The target is an aspartyl protease family protein from Microbacterium, possibly a single domain of it, and the binder is an 83-residue minibinder.

Target sequence: MLLGLDVLRRHRLDFRFSVPQLVLDADSPVDERRALVQSSRGHPYVEVARADGAWPAIWDSGASVSVIDRGVVARHPELFHPAGEAEGTDASGAANELPLVLLPEVSIGGRRFPPSIAAVADIAALARPDDPGFELILGMPMLRHADWALDLREGWWGYLA

Starting binder sequence: LKFLILLSKDEFESSSSDAGIHVRADDKSLIIEFGADGDLPDKDARKKIDEDYEKEVRVDDDTRYRVRIRPEGDELPIEITRI

A model of the two together, with the target as the first chain:
């Protein structure tokens, strides 16, 4: 008998960055349960909205910096302001200097997030053919502005009060 | 069953090596807390955020979790296994 079946039905993760805490299987209220898209490997996606479009983004608490796809910046140079360079790992895993840009104010699930610095790298090509595409890695500098509930088993996310 | 949760260590350091980790149960929830050494309740059970950590916690009569943390550079991988 597979040991994971019961646990898989109860995968709610509360990321309370304001405290900070990580809680497994809380039942605290969320503002709204929004559909959660996931890759074949379980990476959660959110839609990051801006004035005239949206970026599919990977929700990544392990990322110390957000990353915007180089092609997005090239197609929409008016949305970004240069912000220097930083050392980092590019999409291939190699260490090098990455350009920094200031992202505009965005909305995620109806909540506004302030302009934030992101690294520019070739990330859109990292999506596997059978996974949803993404153009942004949403890292901790953005994520820390909210408290999040993610339920990977039931496929929803929401904000904690 | 294992969960792998990756966190950036930089967001959890209050000073260079003061930050610690504590794992506990509360009303059937597993809680992983981060904070300075003085803020965490059990100094023998807690450890520095840059050290390997493993603890088993019972959340009810039938459910125990093993939490294993082995820091890797700037990342904090958290493995949670129901046992």
């Amino acid at each position: 008998m597979l040991l994971g079946l019961d646990v898989l039905r109860r995968h709610r993760l509360d990321f309370r960055f304001s405290v900070p805490q990580l809680v497994l299987d809380a039942d605290s209220p969320v503002d709204e349960r929004r559909a959660l898209v996931q890759s074949s490997r379980g990476h959660p996606y959110v839609e990051v909205a801006r004035a005239d479009g949206a970026w599919p983004a990977i929700w990544d608490s392990g990322a110390s910096v957000s990353v915007i796809d180089r092609g997005v910046v090239a197609r929409h140079p008016e949305l970004f302001h240069p912000a220097g360079e930083a050392e980092g790992t590019d999409a291939s895993g190699a260490a090098n200097e990455l350009p920094l840009v200031l992202l505009p104010e965005v909305s995620i699930g109806g909540r506004r997030f302030p302009p934030s610095i992101a690294a520019v790298a070739d990330i859109a090509a990292l999506a596997r053919p059978d996974d949803p595409g993404f153009e942004l890695i949403l890292g901790m500098p953005m994520l820390r502005h909210a408290d999040w509930a993610l339920d990977l088993r039931e496929g929803w996310w929401g904000y904690l009060a | 069953l294992k969960f792998l949760i990756l966190l950036s260590k930089d967001e959890f350091e209050s000073s260079s090596s003061d930050a610690g980790i504590h794992v506990r149960a509360d009303d059937k929830s597993l809680i992983i807390e981060f904070g300075a050494d003085g803020d965490l309740p059990d100094k023998d059970a807690r450890k520095k955020i840059d050290e390997d950590y493993e603890k088993e916690v019972r959340v009810d009569d039938d459910t125990r979790y093993r939490v294993r943390i082995r820091p890797e550079g700037d990342e904090l991988p958290i493995e949670i296994t129901r046992i």

The target's site includes strand residues Leu13, Phe15 and Pro20 through Leu24, loops around His11 and Gly62, and helical Met140 and Arg144. The binder meets it mainly with its first and third strands. All structures and binding outcomes here are computed, not measured. Each variant adds mutations to the best binder so far, the incumbent, and is compared with it.

Binder loop residue Glu11 touches target Met140 and forms a salt bridge with Arg144, while binder Tyr65 lies against target Leu24. What does E11Q/Y65E do?

Result: Computed binding holds about level, and the incumbent stays. Gln11 keeps Met140 but loses the salt bridge, and Glu65 sits near the like charge of target Asp25. Binder Ile80 now reaches Leu24, which may compensate.

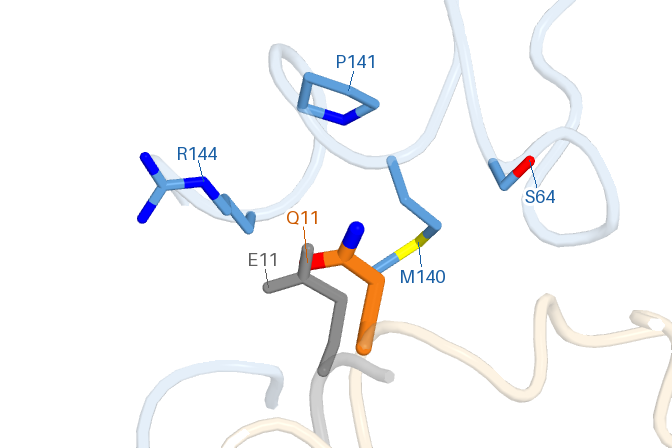
E11Q with target Ser64, Met140, Pro141 and Arg144; in the close-ups, old side chains are gray, new ones orange and target residues blue. Dashes in these pictures mark polar contacts in a single prediction; the text counts only contacts that most of the models share.

On the binder's first strand, Ile5 nestles against target Leu13, Phe15 and Leu22, and Leu7 against Phe15. How does I5V/L7S fare?

Result: It ranks far worse, with no reliable placement on the target. Shrinking both side chains and making one polar probably leaves this hydrophobic patch poorly covered, though either mutation could be responsible.

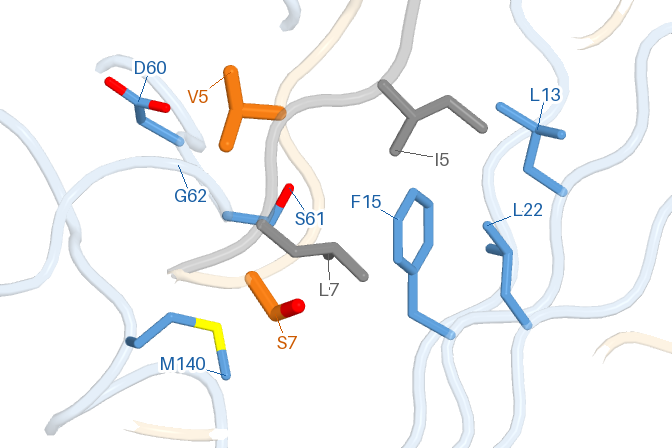
I5V/L7S overlaid on the incumbent's pose, with target Leu13, Phe15, Leu22, Ser61 and Gly62.

Arg24, on the binder's second strand, only grazes target Gln21. What follows from R24W?

Result: The variant is predicted to bind more tightly and becomes the incumbent. Trp24 also only grazes Gln21. Elsewhere, binder Phe3 gains target Leu8 and binder Glu33 gains target Val19, while binder Phe34 loses its packing on target Pro20. The benefit may be indirect, since the tryptophan's own contacts do not explain it.

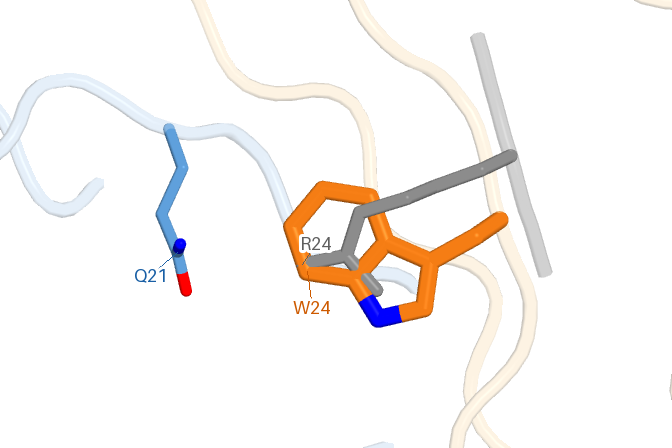
R24W beside target Gln21.

Binder loop residue Lys28 brushes target Leu24 and Asp25. Leu30, on the third strand, rests on target Leu24 and pairs with its backbone. What happens with K28E/L30E?

Result: Computed binding falls steeply, and the prediction finds no dependable pose. Glu30 would put a charge against a leucine and Glu28 an acid near Asp25, so either could be costly.

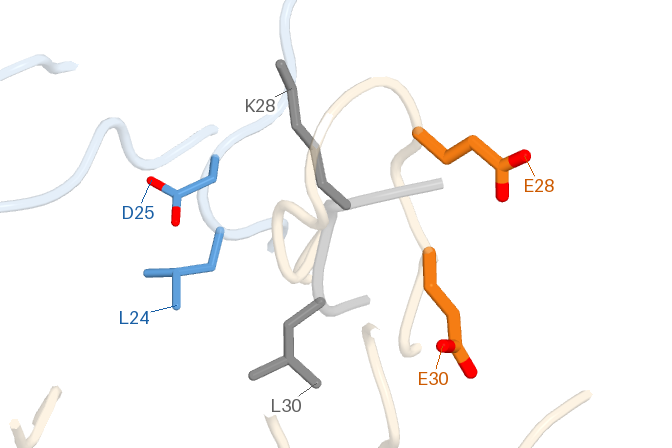
K28E/L30E overlaid on the incumbent's pose, with target Leu24 and Asp25.

Phe3, on the binder's first strand, touches target Val7, Leu8 and His11, while binder loop residue Asp74 has no consistent partner. How does F3H/D74N compare?

Result: It ranks about the same and is not kept. His3 retains Leu8 and His11, and Asn74 just reaches target Ser64. Position 3 appears to tolerate a more polar ring.

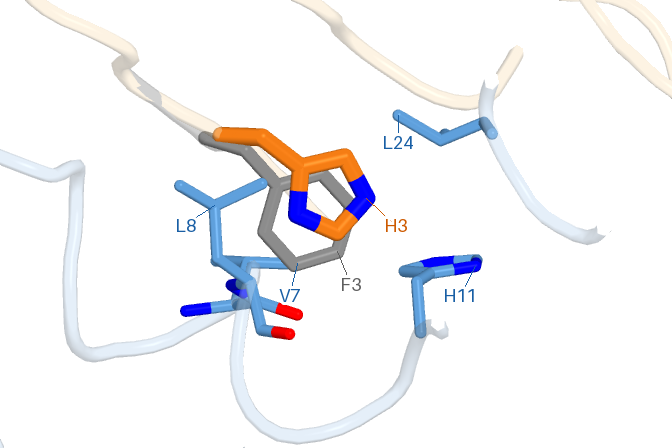
F3H with target Val7, Leu8, His11 and Leu24.

Binder Leu4, on the first strand, lightly touches target Gly4 and Leu5, and His22, on the second, makes no lasting contact. What is the effect of L4S/H22R?

Result: The pair is predicted to impair binding, and the binder shifts on the target. Ser4 skims target Val7, and Arg22 finds no regular partner. Such sparse contacts do not explain the loss.

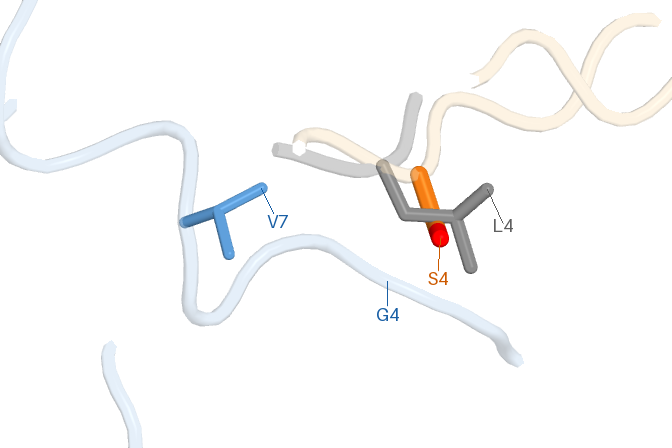
L4S with target Gly4 and Val7.

Binder Phe3 still lies against target Val7, Leu8 and His11, and binder Glu11 against target Met140 and Arg144. What if their residue types trade places, in F3E/E11F?

Result: Computed binding goes up, and both mutations carry forward. Glu3 contacts target Arg9 and His11 and hydrogen-bonds to the backbone of Arg10. Phe11 gives up the salt bridge but settles against target Phe17, Pro20 and Met140. An acid beside a basic loop and a ring in a hydrophobic patch both make sense, but their contributions cannot be separated.

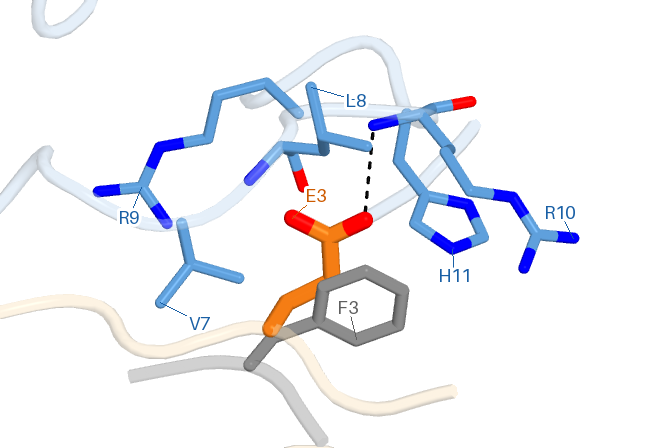
F3E with the target stretch from Val7 to His11.

Binder loop residue Asp10 touches target Ser64, and Ile32, on the third strand, meets target Leu22 through both side chain and backbone. Where does D10Q/I32M rank?

Result: About level with the incumbent, which stays. Met32 preserves the Leu22 contacts. Gln10 hydrogen-bonds to the Ser64 backbone and reaches target Met140 and Pro141, but binder Ile5 loses target Leu13, so gains and losses may cancel.

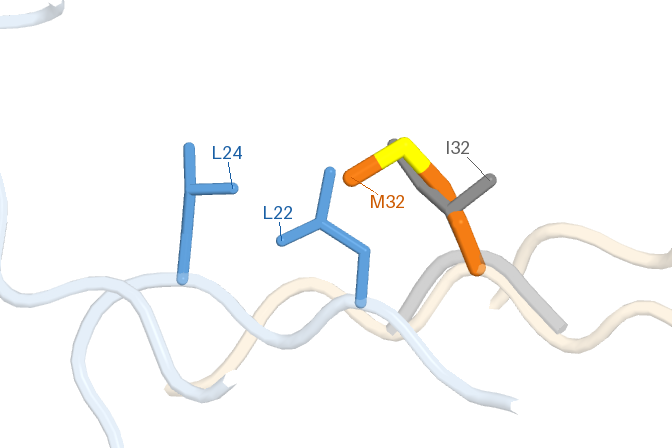
I32M with target Leu22 and Leu24.

Ser8, on the binder's first strand, forms a backbone hydrogen bond with target Ser61 and touches Ser64. Binder loop residue Phe12 has no consistent contact in this incumbent. What comes of S8A/F12Y?

Result: The variant ranks much worse and has no trustworthy pose. Alanine can make the same backbone bond and tyrosine adds only a hydroxyl, so the contacts leave this large drop unexplained.

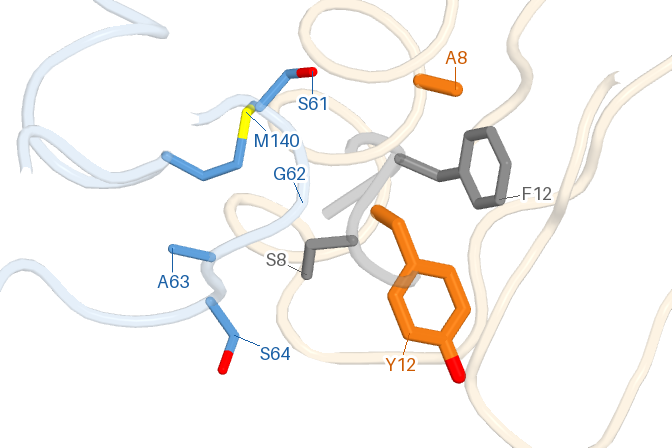
S8A/F12Y overlaid on the incumbent's pose, with target Ser61 to Ser64 and Met140.

Binder Ile5 still sits among target Leu13, Phe15 and Leu22. What does I5V do alone?

Result: Computed binding hardly changes, and Ile5 stays. Valine keeps Phe15 and Leu22 and trades Leu13 for target Leu8. This points to L7S as the likelier problem in I5V/L7S, although the incumbent has changed since then.

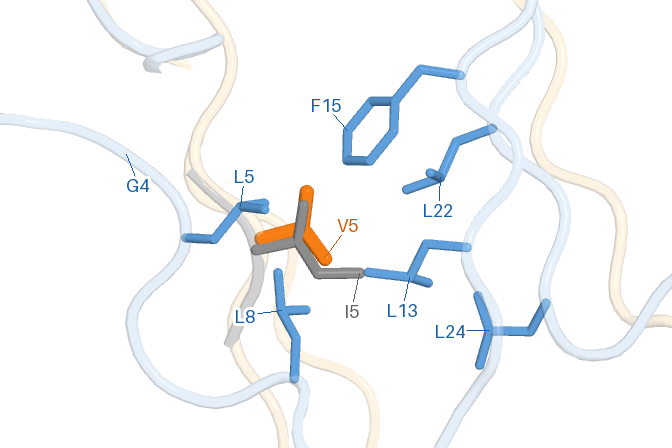
I5V with target Leu8, Leu13, Phe15 and Leu22 among its neighbors.

Binder Leu4 now rests on target Val7. Leu6, on the same strand, touches target Gly62 and makes backbone hydrogen bonds with Ser61 and Gly62. How does L4R/L6T perform?

Result: It ranks about the same and is set aside. Arg4 only brushes target Gly4, Val7 and Leu8, and Thr6 is left in faint contact with Ser61 and Gly62. The contacts do not show why this loosening is tolerated.

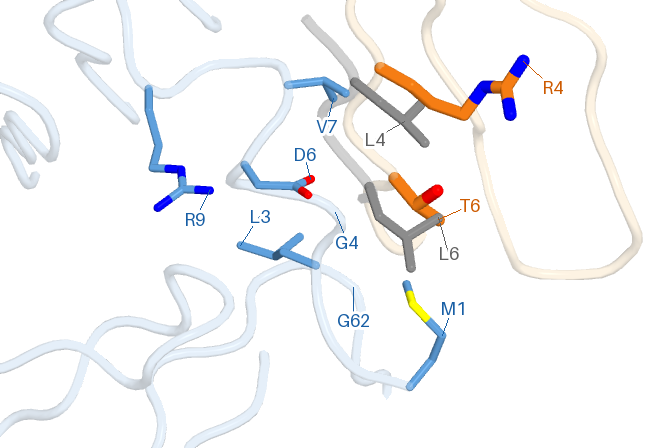
L4R/L6T with target Gly4, Val7, Arg9 and Gly62 among the nearby residues.

Leu1, at the binder's N-terminus, touches target Arg10, and binder Ser8 still pairs with target Ser61 and contacts Ser64. What does L1E/S8P bring?

Result: The pair is predicted to improve binding and becomes the incumbent. Glu1 hardly reaches Arg10. Pro8 lacks the Ser61 bond but fits against target Gly62, Ser64 and Met140, while binder Leu6 gains target Leu2 and binder Tyr65 contacts target Leu24. Proline's packing and rigidity may help, though neither mutation is tested alone.

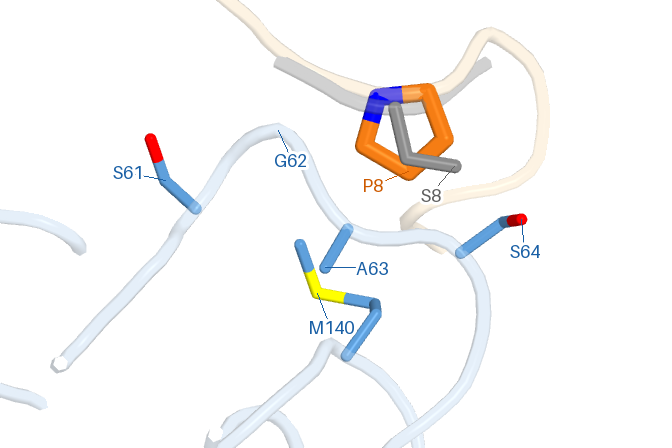
S8P with target Ser61 to Ser64 and Met140.

In this incumbent, the backbone of binder Leu4 hydrogen-bonds to target Arg9. How does L4T affect the complex?

Result: The variant is predicted to bind more weakly. Thr4 loses that bond and only skims target Leu8. Binder Glu3 loses Arg9, and binder Leu6 trades target Leu2 and Leu5 for Gly62. A short, branched side chain may change how this stretch of strand sits.

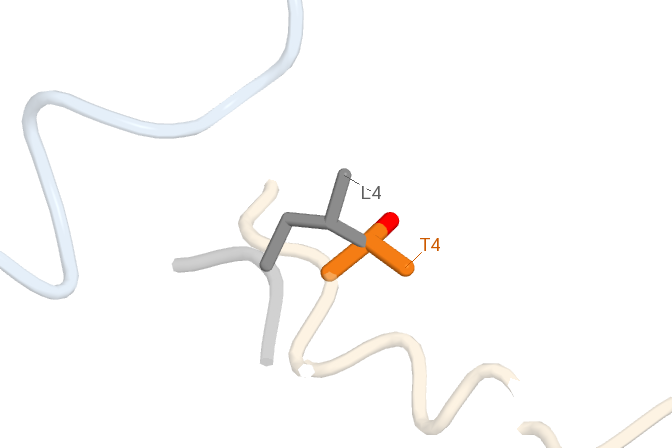
L4T, with no target residue close enough to be drawn.

Binder Leu4 has its bond to target Arg9, and Glu33, on the third strand, touches target Val19 and hydrogen-bonds to Gln21. What about L4S/E33K?

Result: Computed binding goes down. Ser4 bonds to target Asp6 instead of Arg9, and Lys33 still touches Val19 and Gln21 but loses the hydrogen bond. Every variant with a small polar residue at position 4 has ranked worse, so the charge reversal need not be the cause.

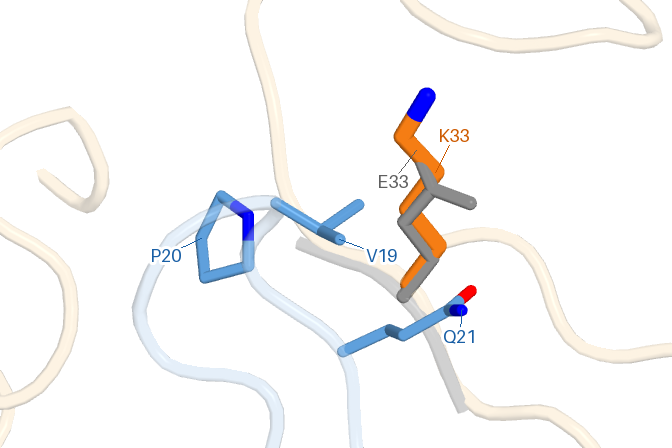
E33K with target Val19, Pro20 and Gln21.

Binder Leu7 lies against target Phe15, and Phe34, on the third strand, pairs with the backbone of target Pro20. How does L7A/F34L turn out?

Result: It is predicted to bind far more weakly. Ala7 loses Phe15 and merely grazes target Ser61 and Gly62, Leu34 scarcely meets Pro20, and binder Glu3 and Leu4 lose their hydrogen bonds to the target. Together with I5V/L7S, this suggests position 7 needs hydrophobic bulk, though F34L may contribute.

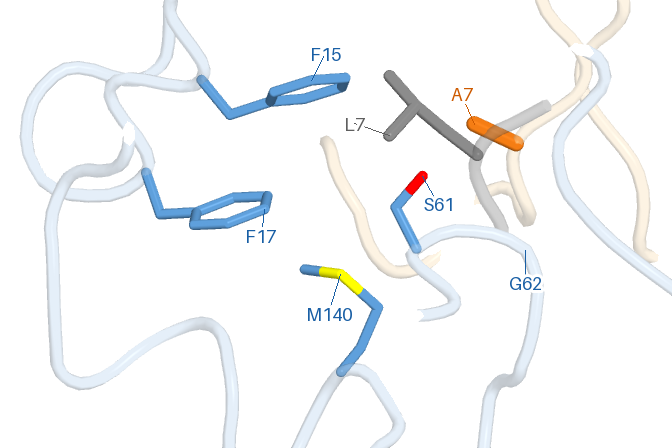
L7A with target Phe15, Phe17, Ser61, Gly62 and Met140.

Binder Leu30 meets target Leu24 through side chain and backbone. What does an aromatic ring do here, in L30F?

Result: The variant ranks far worse. Phe30 keeps both kinds of contact, but binder Tyr65 loses Leu24 and binder Leu6 loses target Leu2 and Leu5. The larger ring may crowd its neighbors and disturb the wider fit.

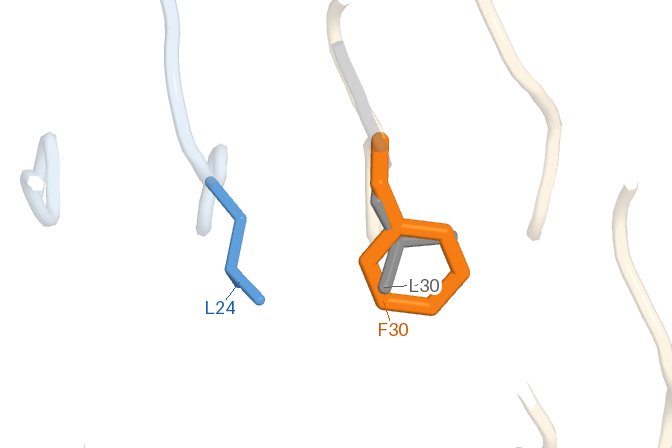
L30F beside target Leu24.

Binder Leu7 contacts target Phe15, while binder loop residue Ser16 has no regular partner. What is the outcome of L7F/S16N?

Result: Predicted binding weakens. Phe7 keeps Phe15 and adds target Phe17, Ser61 and Met140, and Asn16 still has no steady contact. However, binder Glu3 loses target Arg9, Arg10 and His11. Extra bulk may displace the strand, although S16N cannot be ruled out.

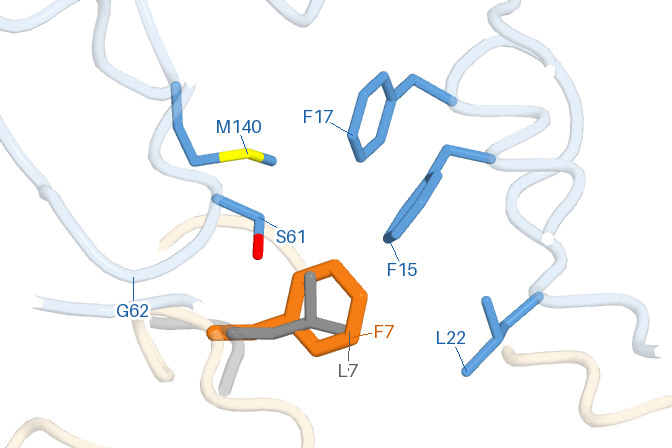
L7F with target Phe15, Phe17, Leu22, Ser61, Gly62 and Met140.

Binder Leu30 remains paired with and pressed against target Leu24. What happens with L30E alone?

Result: Computed binding drops sharply, and no convincing pose emerges. The mutation is thus damaging without K28E, probably because it puts a charge on a hydrophobic surface. Taken with L30F, it suggests that both size and nonpolar character matter here.

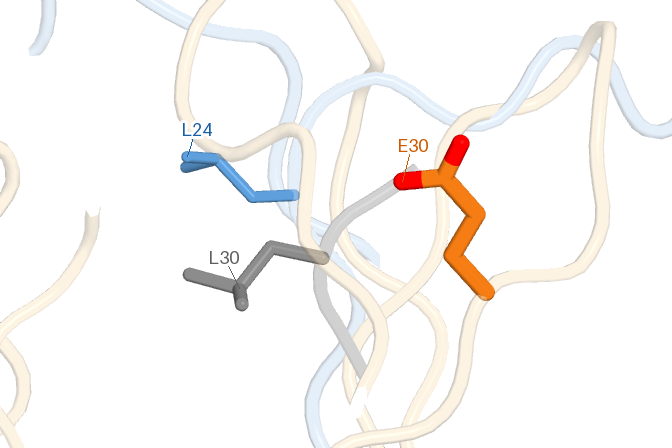
L30E overlaid on the incumbent's pose, with target Leu24.

The best design overall carries L1E/F3E/S8P/E11F/R24W. It ranks far better than the start, and its interface is predicted with confidence.

Final binder sequence: EKELILLPKDFFESSSSDAGIHVWADDKSLIIEFGADGDLPDKDARKKIDEDYEKEVRVDDDTRYRVRIRPEGDELPIEITRI

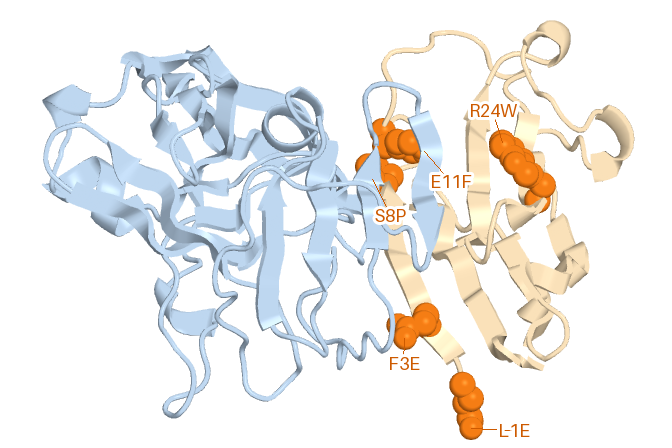
The whole final complex, with the target pale blue, the binder pale orange and side chains that differ from the start as orange spheres.

The predictions favor a binder that grips this target with its first and third strands. On the third, binder Leu30, Ile32 and Phe34 pair with the backbones of target Leu24, Leu22 and Pro20. Leucine is the best residue tried at position 30, while 32 appears to accept methionine. On the first strand, position 5 suits isoleucine or valine against target Phe15 and Leu22, position 7 favors leucine against Phe15, and leucine is a sound choice at 4.

Around this core, the favored binder has Glu3 beside the target's Arg9 to His11 loop, Pro8 against target Gly62, Ser64 and Met140, and Phe11 against target Phe17, Pro20 and Met140, each introduced as part of a pair. Binder Trp24 helps despite minimal contact, and binder Glu13 now supplies a salt bridge to target Arg144.

The predictions disfavor glutamate or phenylalanine at binder position 30 and threonine at 4. On the evidence of paired mutations, they also argue against serine at 4, small or aromatic side chains at 7, and the combination S8A/F12Y.